Designing a minibinder against a Bartonella cyclic nucleotide-binding domain protein

The target is a cyclic nucleotide-binding domain-containing protein from Bartonella, possibly shown here as one domain of a longer chain.

Target sequence: MAITDDIALLKKFDFFSKMTTEQLRLLIFGAERKEFAAGEIIFKEGDPAESAYVVLSGTVNLYRQNHPDQPIDIVNKNALLNELALITEVSRPFTAIVQTHSTALKIDRSVFLRLINEFPEITQNIYDYVSERIRELASNINHLQDVQQD

Starting binder, 92 residues: SKEEKEELAKVKIKFLVEQDKLLGVYLANQIDPEFAKKVEKAFDKLLELVEKNDLKEIKDILENEIKSFDFSKISSSKKYSFSDFGIKIPKD

The two are predicted to dock like this:
Amino acid sequence: MAITDDIALLKKFDFFSKMTTEQLRLLIFGAERKEFAAGEIIFKEGDPAESAYVVLSGTVNLYRQNHPDQPIDIVNKNALLNELALITEVSRPFTAIVQTHSTALKIDRSVFLRLINEFPEITQNIYDYVSERIRELASNINHLQDVQQD
Amino acid sequence: SKEEKEELAKVKIKFLVEQDKLLGVYLANQIDPEFAKKVEKAFDKLLELVEKNDLKEIKDILENEIKSFDFSKISSSKKYSFSDFGIKIPKD
Repeated sequence: MAITDDIALLKKFDFFSKMTTEQLRLLIFGAERKEFAAGEIIFKEGDPAESAYVVLSGTVNLYRQNHPDQPIDIVNKNALLNELALITEVSRPFTAIVQTHSTALKIDRSVFLRLINEFPEITQNIYDYVSERIRELASNINHLQDVQQD
Repeated sequence: SKEEKEELAKVKIKFLVEQDKLLGVYLANQIDPEFAKKVEKAFDKLLELVEKNDLKEIKDILENEIKSFDFSKISSSKKYSFSDFGIKIPKD
């Protein structure tokens, strides 16, 4: 059903991929499904971030305030936005504006904290995620620079 | 235009670096404030190099300094606690 599809989607993201099916079901149960019309702002750069978003359908443009005329990225159903908000107090790093009618799963930090309280082993998964992400930074920068060369 | 694509790539790179700086400094600070200072300094230098578009120095700092940071020792030497992320755990 729909929850099974959501579990499969979440497992595609490294942030969630080591969580058990039981843990993912609880997370999805506590999450909120959101719909956005074209042109709606999901969140603005600089605002306090208390939730992450998983794009389920549609297209979302990501903007920085110092480059408002051109999105820094355009994302669709394979995007996880602001997962850092689930584990620490951060500001939104960009403005997200819906380009086409979109749906998303909104995961509040409070829901994620309750899950970690019940399943403390998730904390280790987060440490591993962070370590790997930083090790991959060089590769990600090289890819962006290679696009420039041609 | 080519200039617009190059500026967009620089903005994307700065964004990636800023996000990983927040993550790395936060996590390093849970281990050792001196490690966190080292991480922060390296990432701030990287941001300067990206702004200047100094491709050789960008590659050097990534490969010789940033890639060598080892955050995995956190999990082996410290009890797992969500409070290590700076977020208060709800009472039982």

The binder sits mainly against the target's helical face. Helix 1 of the binder runs past target residues I72, L137, I141 and L144, with L23 and L27 reaching V130. Helices 2 and 3 add F43 and L62 near L137. Helix 4 and the loop after it approach Y127 and a nonpolar cluster of I87, L113, I116 and I126, which F82 and F85 address. Charged and polar contacts surround this greasy core: binder E18 pairs with target R64, D20 with R133, and both S75 and Y80 hydrogen-bond to Q124.

Everything below, structures and outcomes alike, comes from computational prediction; nobody has measured binding for any of these designs. Each round starts from the baseline, the best design so far.

1. Versus the baseline, the variant with F to V at position 71 and F to Q at position 82 is probably a far weaker binder, so the starting design stays. In the baseline, F71 on helix 4 packs against target S131 and I134, while F82 in the loop fills in against I87, L113, I116 and I126. The model cannot place either new side chain reliably. Glutamine is polar and so probably suits that nonpolar cluster poorly, but the two substitutions came together and the blame can't be divided.

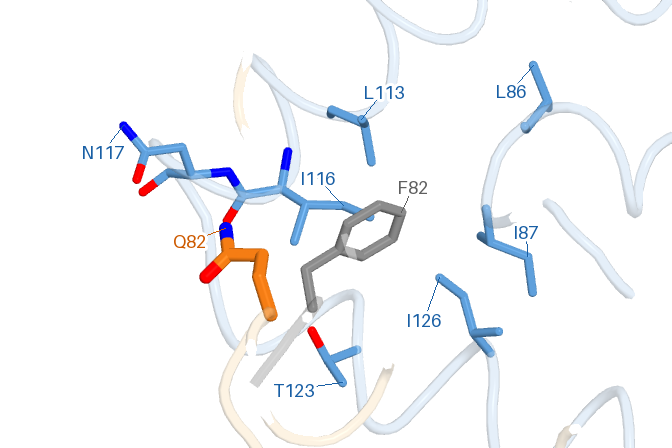
Close-up of F82Q, old side chain gray and new one orange, with target residues L86, I87, L113, I116, N117, T123 and I126 in blue. Each close-up shows one of several predicted models, with close polar atoms joined by dashes; the discussion ignores those that don't recur across predictions.

2. If the binder is given S to H at position 72 and F to A at position 82, it will likely bind the target better, and both substitutions enter the baseline. S72, on helix 4, makes only slight contact with target S131; H72 packs against Y127. A82 gives up most of what F82 held, keeping a light touch on I116 and T123, and binder I87 loses R109. The aromatic ring of histidine against Y127 may repay the loss, though the pair was not tested separately.

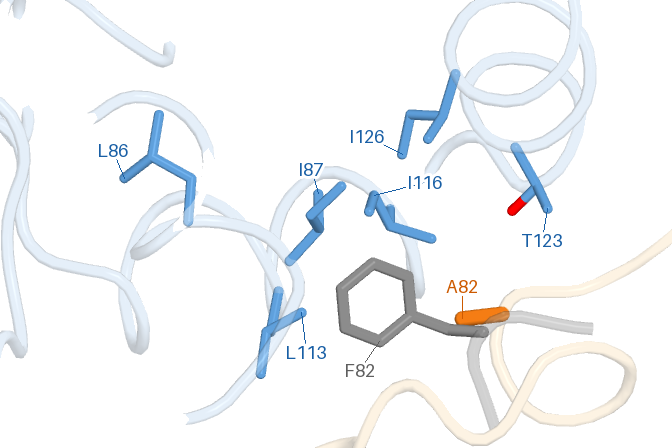
Close-up of F82A, with target residues L86, I87, L113, I116, T123 and I126.

3. The binding call for I to L at position 13 with F to E at position 43 is a loss, and the baseline holds. I13 on helix 1 packs against target I141, L144 and Q145; L13 keeps only I141. F43 on helix 2 rests on I134 and L137, whereas E43 finds no lasting partner. Elsewhere, D20 drops its salt bridge to R133 and L16 its packing on L137. A charged glutamate probably replaces F43 badly beside nonpolar residues, but I13L may contribute too.

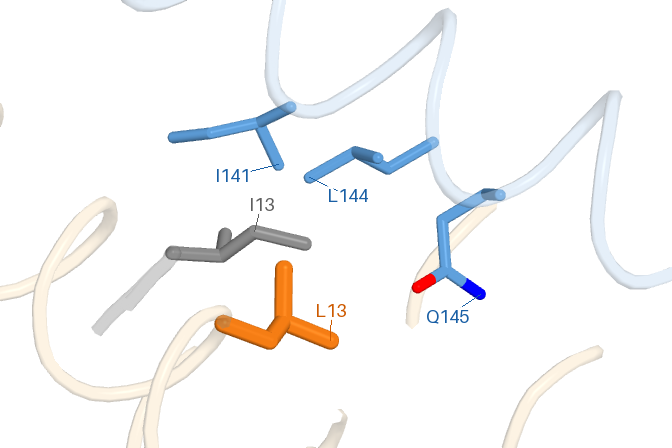
Close-up of I13L, with target residues I141, L144 and Q145.

4. Per the model, L to F at position 23 with D to A at position 70 probably impairs recognition of the target, so neither is kept. This is surprising from the contacts. L23 on helix 1 packs against target L84 and V130; F23 covers those and adds E83, Y129 and R133. A70, in a loop where D70 had no steady partner, gains I134 and R135. The one listed loss is H72 against Y127, which is too little to explain the result with any confidence.

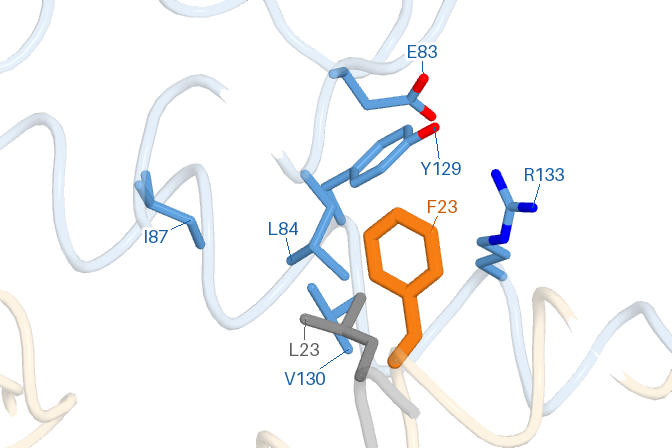
Close-up of L23F, with target residues E83, L84, I87, Y129, V130 and R133.

5. Consider L to E at position 16, D to T at position 20 and K to L at position 67, which together tend to improve binding in the prediction; all three join the baseline. On helix 1, L16 packs on target L137 and N140, while E16 hydrogen-bonds to N140 and still packs on it. T20 loses D20's salt bridge to R133 but keeps its packing on R133, I134 and L137. On helix 3, K67 hardly meets R135, and L67 packs on both R135 and A138. Removing a positive lysine from beside a positive arginine plausibly helps, though no single substitution can claim the gain.

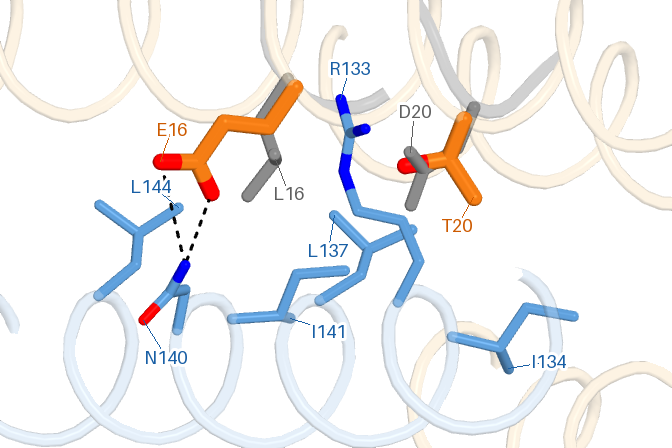
Close-up of D20T and L16E, with target residues R133, I134, L137, N140, I141 and L144.

6. Versus the baseline, the variant with V to A at position 17 and I to L at position 31 is probably the stronger binder, and both substitutions are carried forward. Both sit on helix 1 and keep their partners: position 17 stays on target L137, position 31 on Y127. Around them, E16 and F43 gain packing on L137, while L8 loses I72, L23 loses L84 and N53 loses a hydrogen bond to Q148. The smaller alanine may let its neighbors settle closer to L137, but I31L could matter as well.

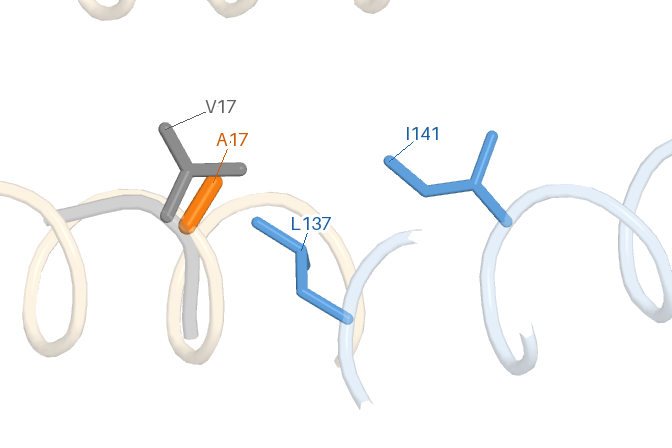
Close-up of V17A, with target residues L137 and I141.

7. If the binder is given A to I at position 9 and Q to L at position 19, it will likely bind the target no differently, and the baseline is unchanged. Both residues are on helix 1. A9 only grazes target L144, and I9 packs on it properly; position 19 rests on P93 either way. Against that, K12 loses its salt bridge to D73, and I13 and E16 lose packing on N140. The added nonpolar contact at L144 may roughly offset these losses.

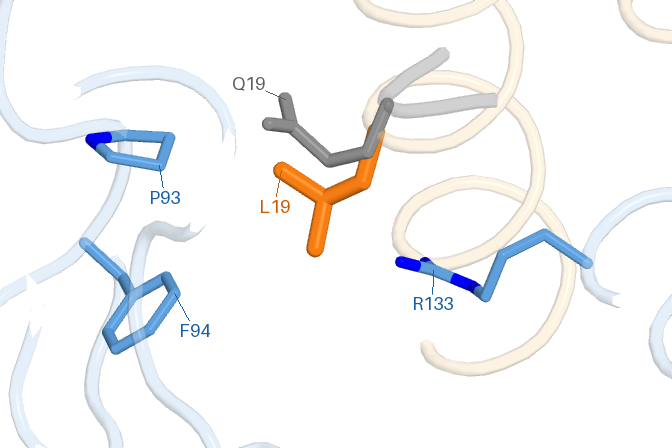
Close-up of Q19L, with target residues P93, F94 and R133.

8. The binding call for A to I at position 9, L to G at position 22 and S to K at position 68 is a loss, and the baseline stands. I9 packs on target L144 and V147. Position 22 grazes L84 before and after, and position 68 has no steady partner in either form. N53 regains its hydrogen bond to Q148, but K12 loses I72, I13 loses L144 and E16 loses L137. Since A9I was neutral alongside Q19L, suspicion falls on the other two; glycine tends to loosen a helix, which might disturb helix 1.

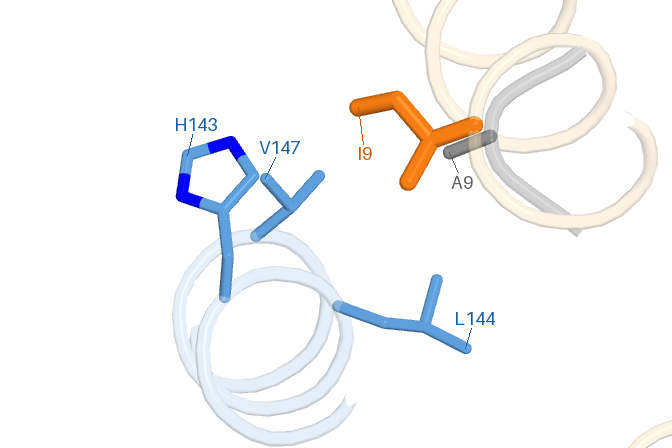
Close-up of A9I, with target residues H143, L144 and V147.

9. Per the model, A to R at position 9, I to F at position 58 and F to N at position 85 together probably impair recognition of the target severely, and none is kept. R9 gains a hydrogen bond to target H143, and F58 on helix 3 packs on I141, which I58 merely brushed. The loop residue F85 packs on I87, I116, T123 and I126, but N85 has only glancing contact with I87, T88, E89 and L113. Polar asparagine is probably a poor stand-in for phenylalanine in this greasy cluster, though the other two can't be cleared.

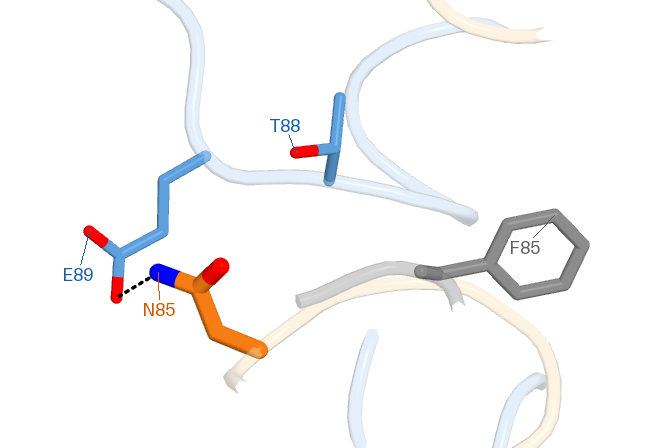
Close-up of F85N, the old binder laid onto the new pose, with target residues T88 and E89.

10. Consider A to V at position 17 with F to L at position 71, which tends to worsen binding by a wide margin in the prediction; the baseline stays. V17 packs on target L137 just as A17 does. F71 packs on Y127, V130 and I134, while L71 only skims them and S131. K12 also loses its salt bridge to D73, and E16 its packing on L137 and N140. Valine at position 17 was present in an earlier baseline, so F71L looks the likelier culprit, perhaps because leucine lacks the aromatic ring.

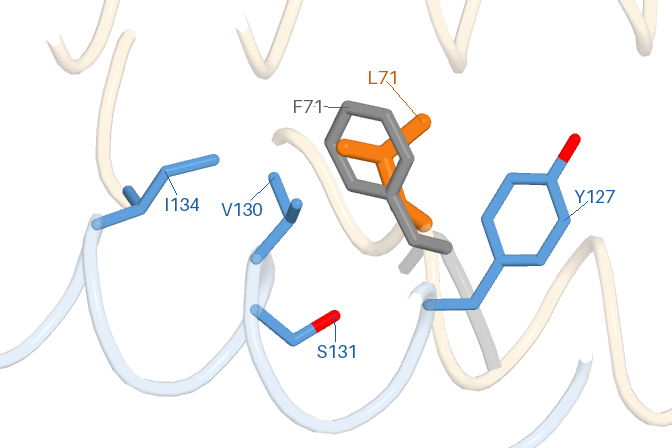
Close-up of F71L, with target residues Y127, V130, S131 and I134.

11. Versus the baseline, the variant with V to M at position 11 and Q to M at position 19 is probably an equally good binder, so nothing changes. On helix 1, V11 packs on target H67, and the longer M11 reaches I72 too. Position 19 stays on P93. The one recorded cost is F85's packing on I116. Methionine is flexible and nonpolar, which may be why both sites accept it.

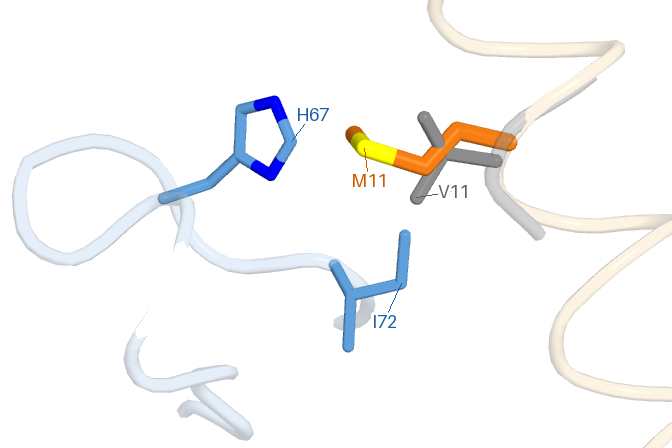
Close-up of V11M, with target residues H67 and I72.

12. If the binder is given E to L at position 16, H to K at position 72 and F to W at position 85, it will likely bind the target worse, and the baseline holds. L16 keeps N140 but loses E16's hydrogen bond to it and the packing on L137. H72 hydrogen-bonds to target D128; K72 only brushes D128 and Q124. W85 packs on T123 and Y127, giving up I87, I116 and I126. Tryptophan may simply be too large for the space F85 occupies, but three simultaneous substitutions leave that open.

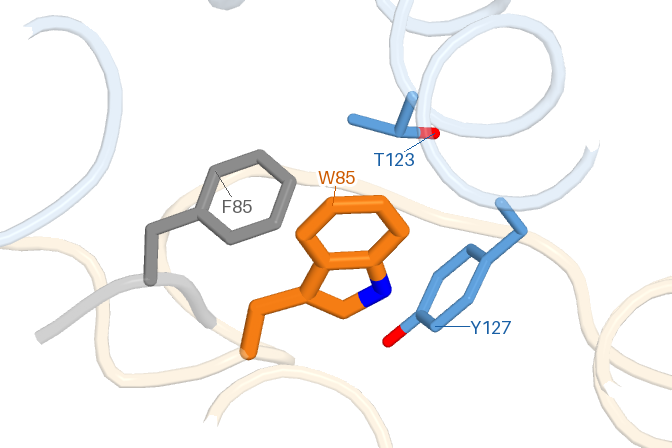
Close-up of F85W, the old binder laid onto the new pose, with target residues T123 and Y127.

13. The binding call for L to Y at position 23, Q to N at position 30 and I to V at position 89 is no change, and the baseline remains. L23 packs on target Y129 and V130. Y23 hydrogen-bonds to E83 and to the backbone of L84, and packs on E83, L84 and Y129. Position 30 grazes Y127 in both forms, while V89 loses I89's packing on L113. Tyrosine's polar hydroxyl may balance the nonpolar contact lost elsewhere.

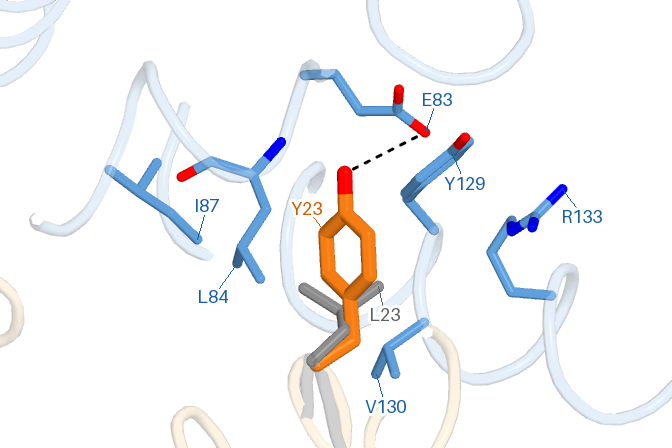
Close-up of L23Y, with target residues E83, L84, I87, Y129, V130 and R133.

14. Per the model, L to V at position 27, Y to F at position 80 and I to K at position 87 probably leave recognition of the target intact, and the baseline is kept. V27 on helix 1 holds target Y127 and V130 but loses I126. In the loop, F80 keeps Q124 only by packing, without Y80's hydrogen bond, and loses T123 and Y127. K87 has no steady partner where I87 met T88, R109 and L113. With so much lost, the contacts don't explain why the prediction stays level.

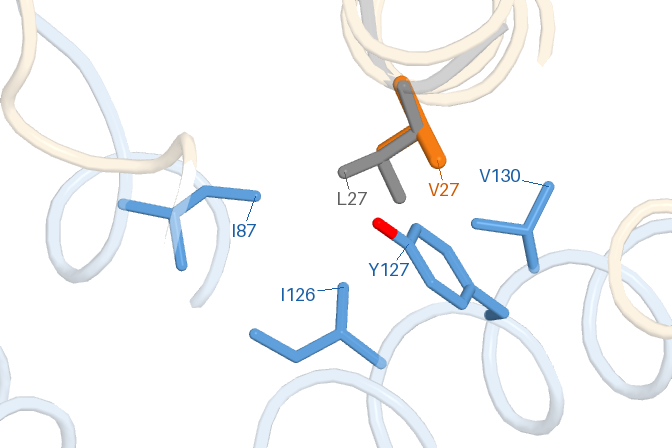
Close-up of L27V, with target residues I87, I126, Y127 and V130.

15. Consider K to V at position 2 with L to Y at position 27, which tends to worsen binding greatly in the prediction, so the baseline stays. Position 2 has no steady target contact in either form. Y27 keeps L27's packing on target I126, Y127 and V130 and adds I87. Meanwhile, Y26 loses its hydrogen bond to the backbone of I87, and F85 loses its packing on I87. The bulkier tyrosine may crowd these neighbors; more contact at one residue need not help the whole.

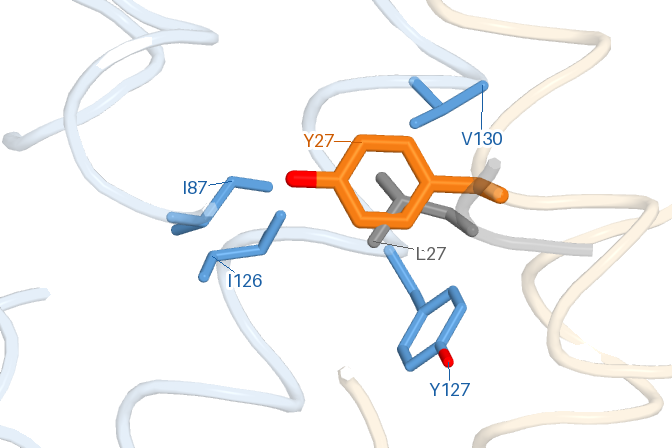
Close-up of L27Y, with target residues I87, I126, Y127 and V130.

16. Versus the baseline, the variant with S to T at position 75 and D to Q at position 92 is probably an equally good binder, and the baseline is unchanged. On helix 4, T75 keeps both the hydrogen bond to target Q124 and the packing on Y127. Position 92, at the end of the chain, has no steady partner before or after. Threonine retains serine's hydroxyl, which probably explains the easy exchange.

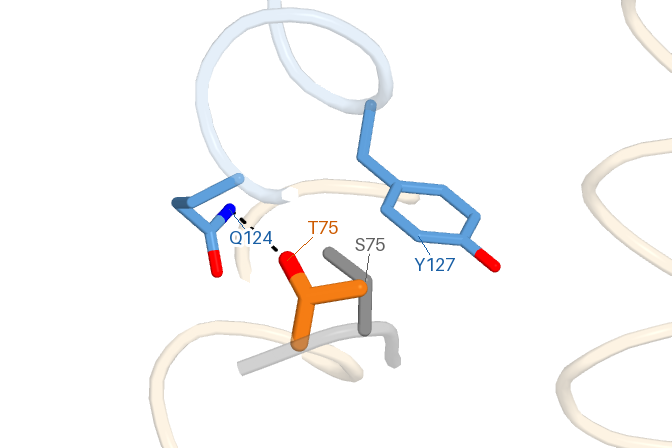
Close-up of S75T, with target residues Q124 and Y127.

17. If the binder is given I to T at position 13, L to V at position 46 and Y to H at position 80, it will likely bind the target worse, and none is adopted. I13 packs on target N140, I141 and L144; T13 keeps only L144. L46 on helix 2 loses I141 on becoming valine, and H80 loses everything Y80 had, including the hydrogen bond to Q124. New contacts from K2 to D150 and E6 to Q148 don't make up for it. The shared theme is probably lost nonpolar surface, with no way to rank the three.

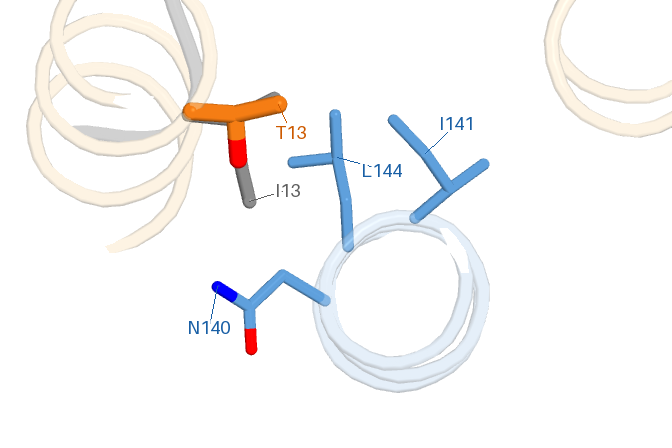
Close-up of I13T, with target residues N140, I141 and L144.

18. The binding call for Y to R at position 26, I to D at position 58 and F to S at position 71 is a heavy loss, and the baseline stands. Y26 hydrogen-bonds to the backbone of target I87 and packs on I87 and T88, I58 brushes I141 and Q145, and F71 packs on Y127, V130 and I134. None of the three replacements is placed reliably. Swapping nonpolar and aromatic groups for charged or small polar ones probably weakens the core contacts, but the separate shares are unknown.

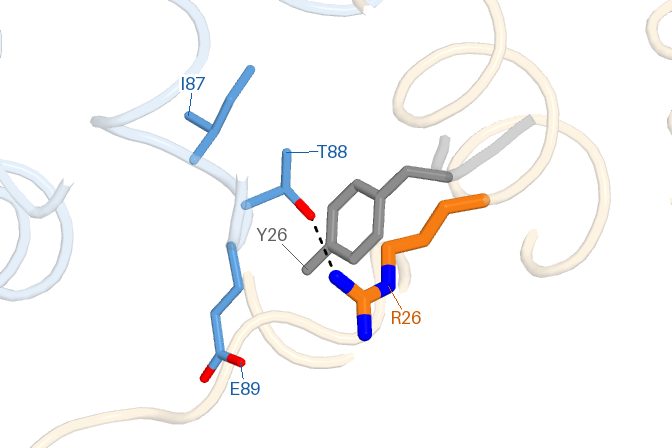
Close-up of Y26R, with target residues I87, T88 and E89.

The best design overall is the baseline set in round 6, predicted to bind far better than the start. It carries L16E, V17A, D20T, I31L, K67L, S72H and F82A.

Final binder: SKEEKEELAKVKIKFEAEQTKLLGVYLANQLDPEFAKKVEKAFDKLLELVEKNDLKEIKDILENEILSFDFHKISSSKKYSASDFGIKIPKD

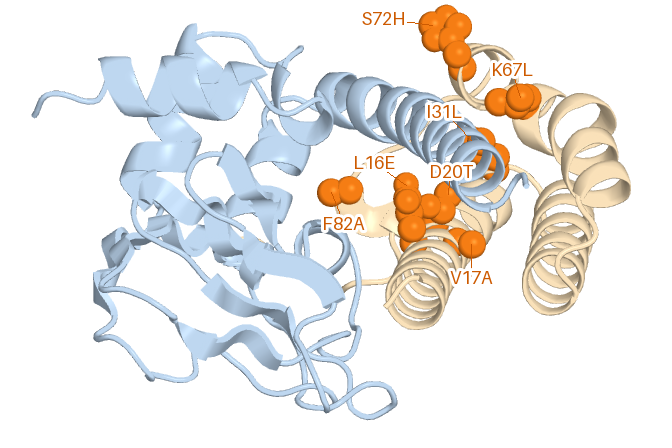
The whole final complex, target pale blue and binder pale orange, with side chains that differ from the start shown as orange spheres.

What does this target want from a binder? The predictions favor an aromatic anchor at position 71, against target Y127, V130 and I134: valine, leucine and serine there all accompany large losses, though never alone. Phenylalanine also looks best at position 85, near I87, I116 and I126, since asparagine and tryptophan both come with losses. Position 82, by contrast, accepts alanine, while glutamine appears only in a failing pair.

Along helix 1, position 27 favors a modest aliphatic side chain: valine is tolerated, but tyrosine is not, and its companion substitution touched nothing. Isoleucine at position 13 is worth keeping beside I141 and L144, as leucine and threonine both came with losses. Position 16 can use glutamate's hydrogen bond to N140, and position 17 suits a small alanine near L137. Positions 11 and 19 are forgiving of nonpolar side chains. Position 23 takes leucine or tyrosine, with phenylalanine in doubt.

On helix 4, position 75 wants a hydroxyl for Q124, and histidine at position 72 serves well near Y127 and D128. Leucine at position 67 fits beside R135 and A138.

The predictions advise against putting charge or strong polarity into the greasy contacts, placing glycine in helix 1, or counting contacts as proof of improvement. Most substitutions were tested in groups, so these preferences are best treated as hypotheses to separate one at a time.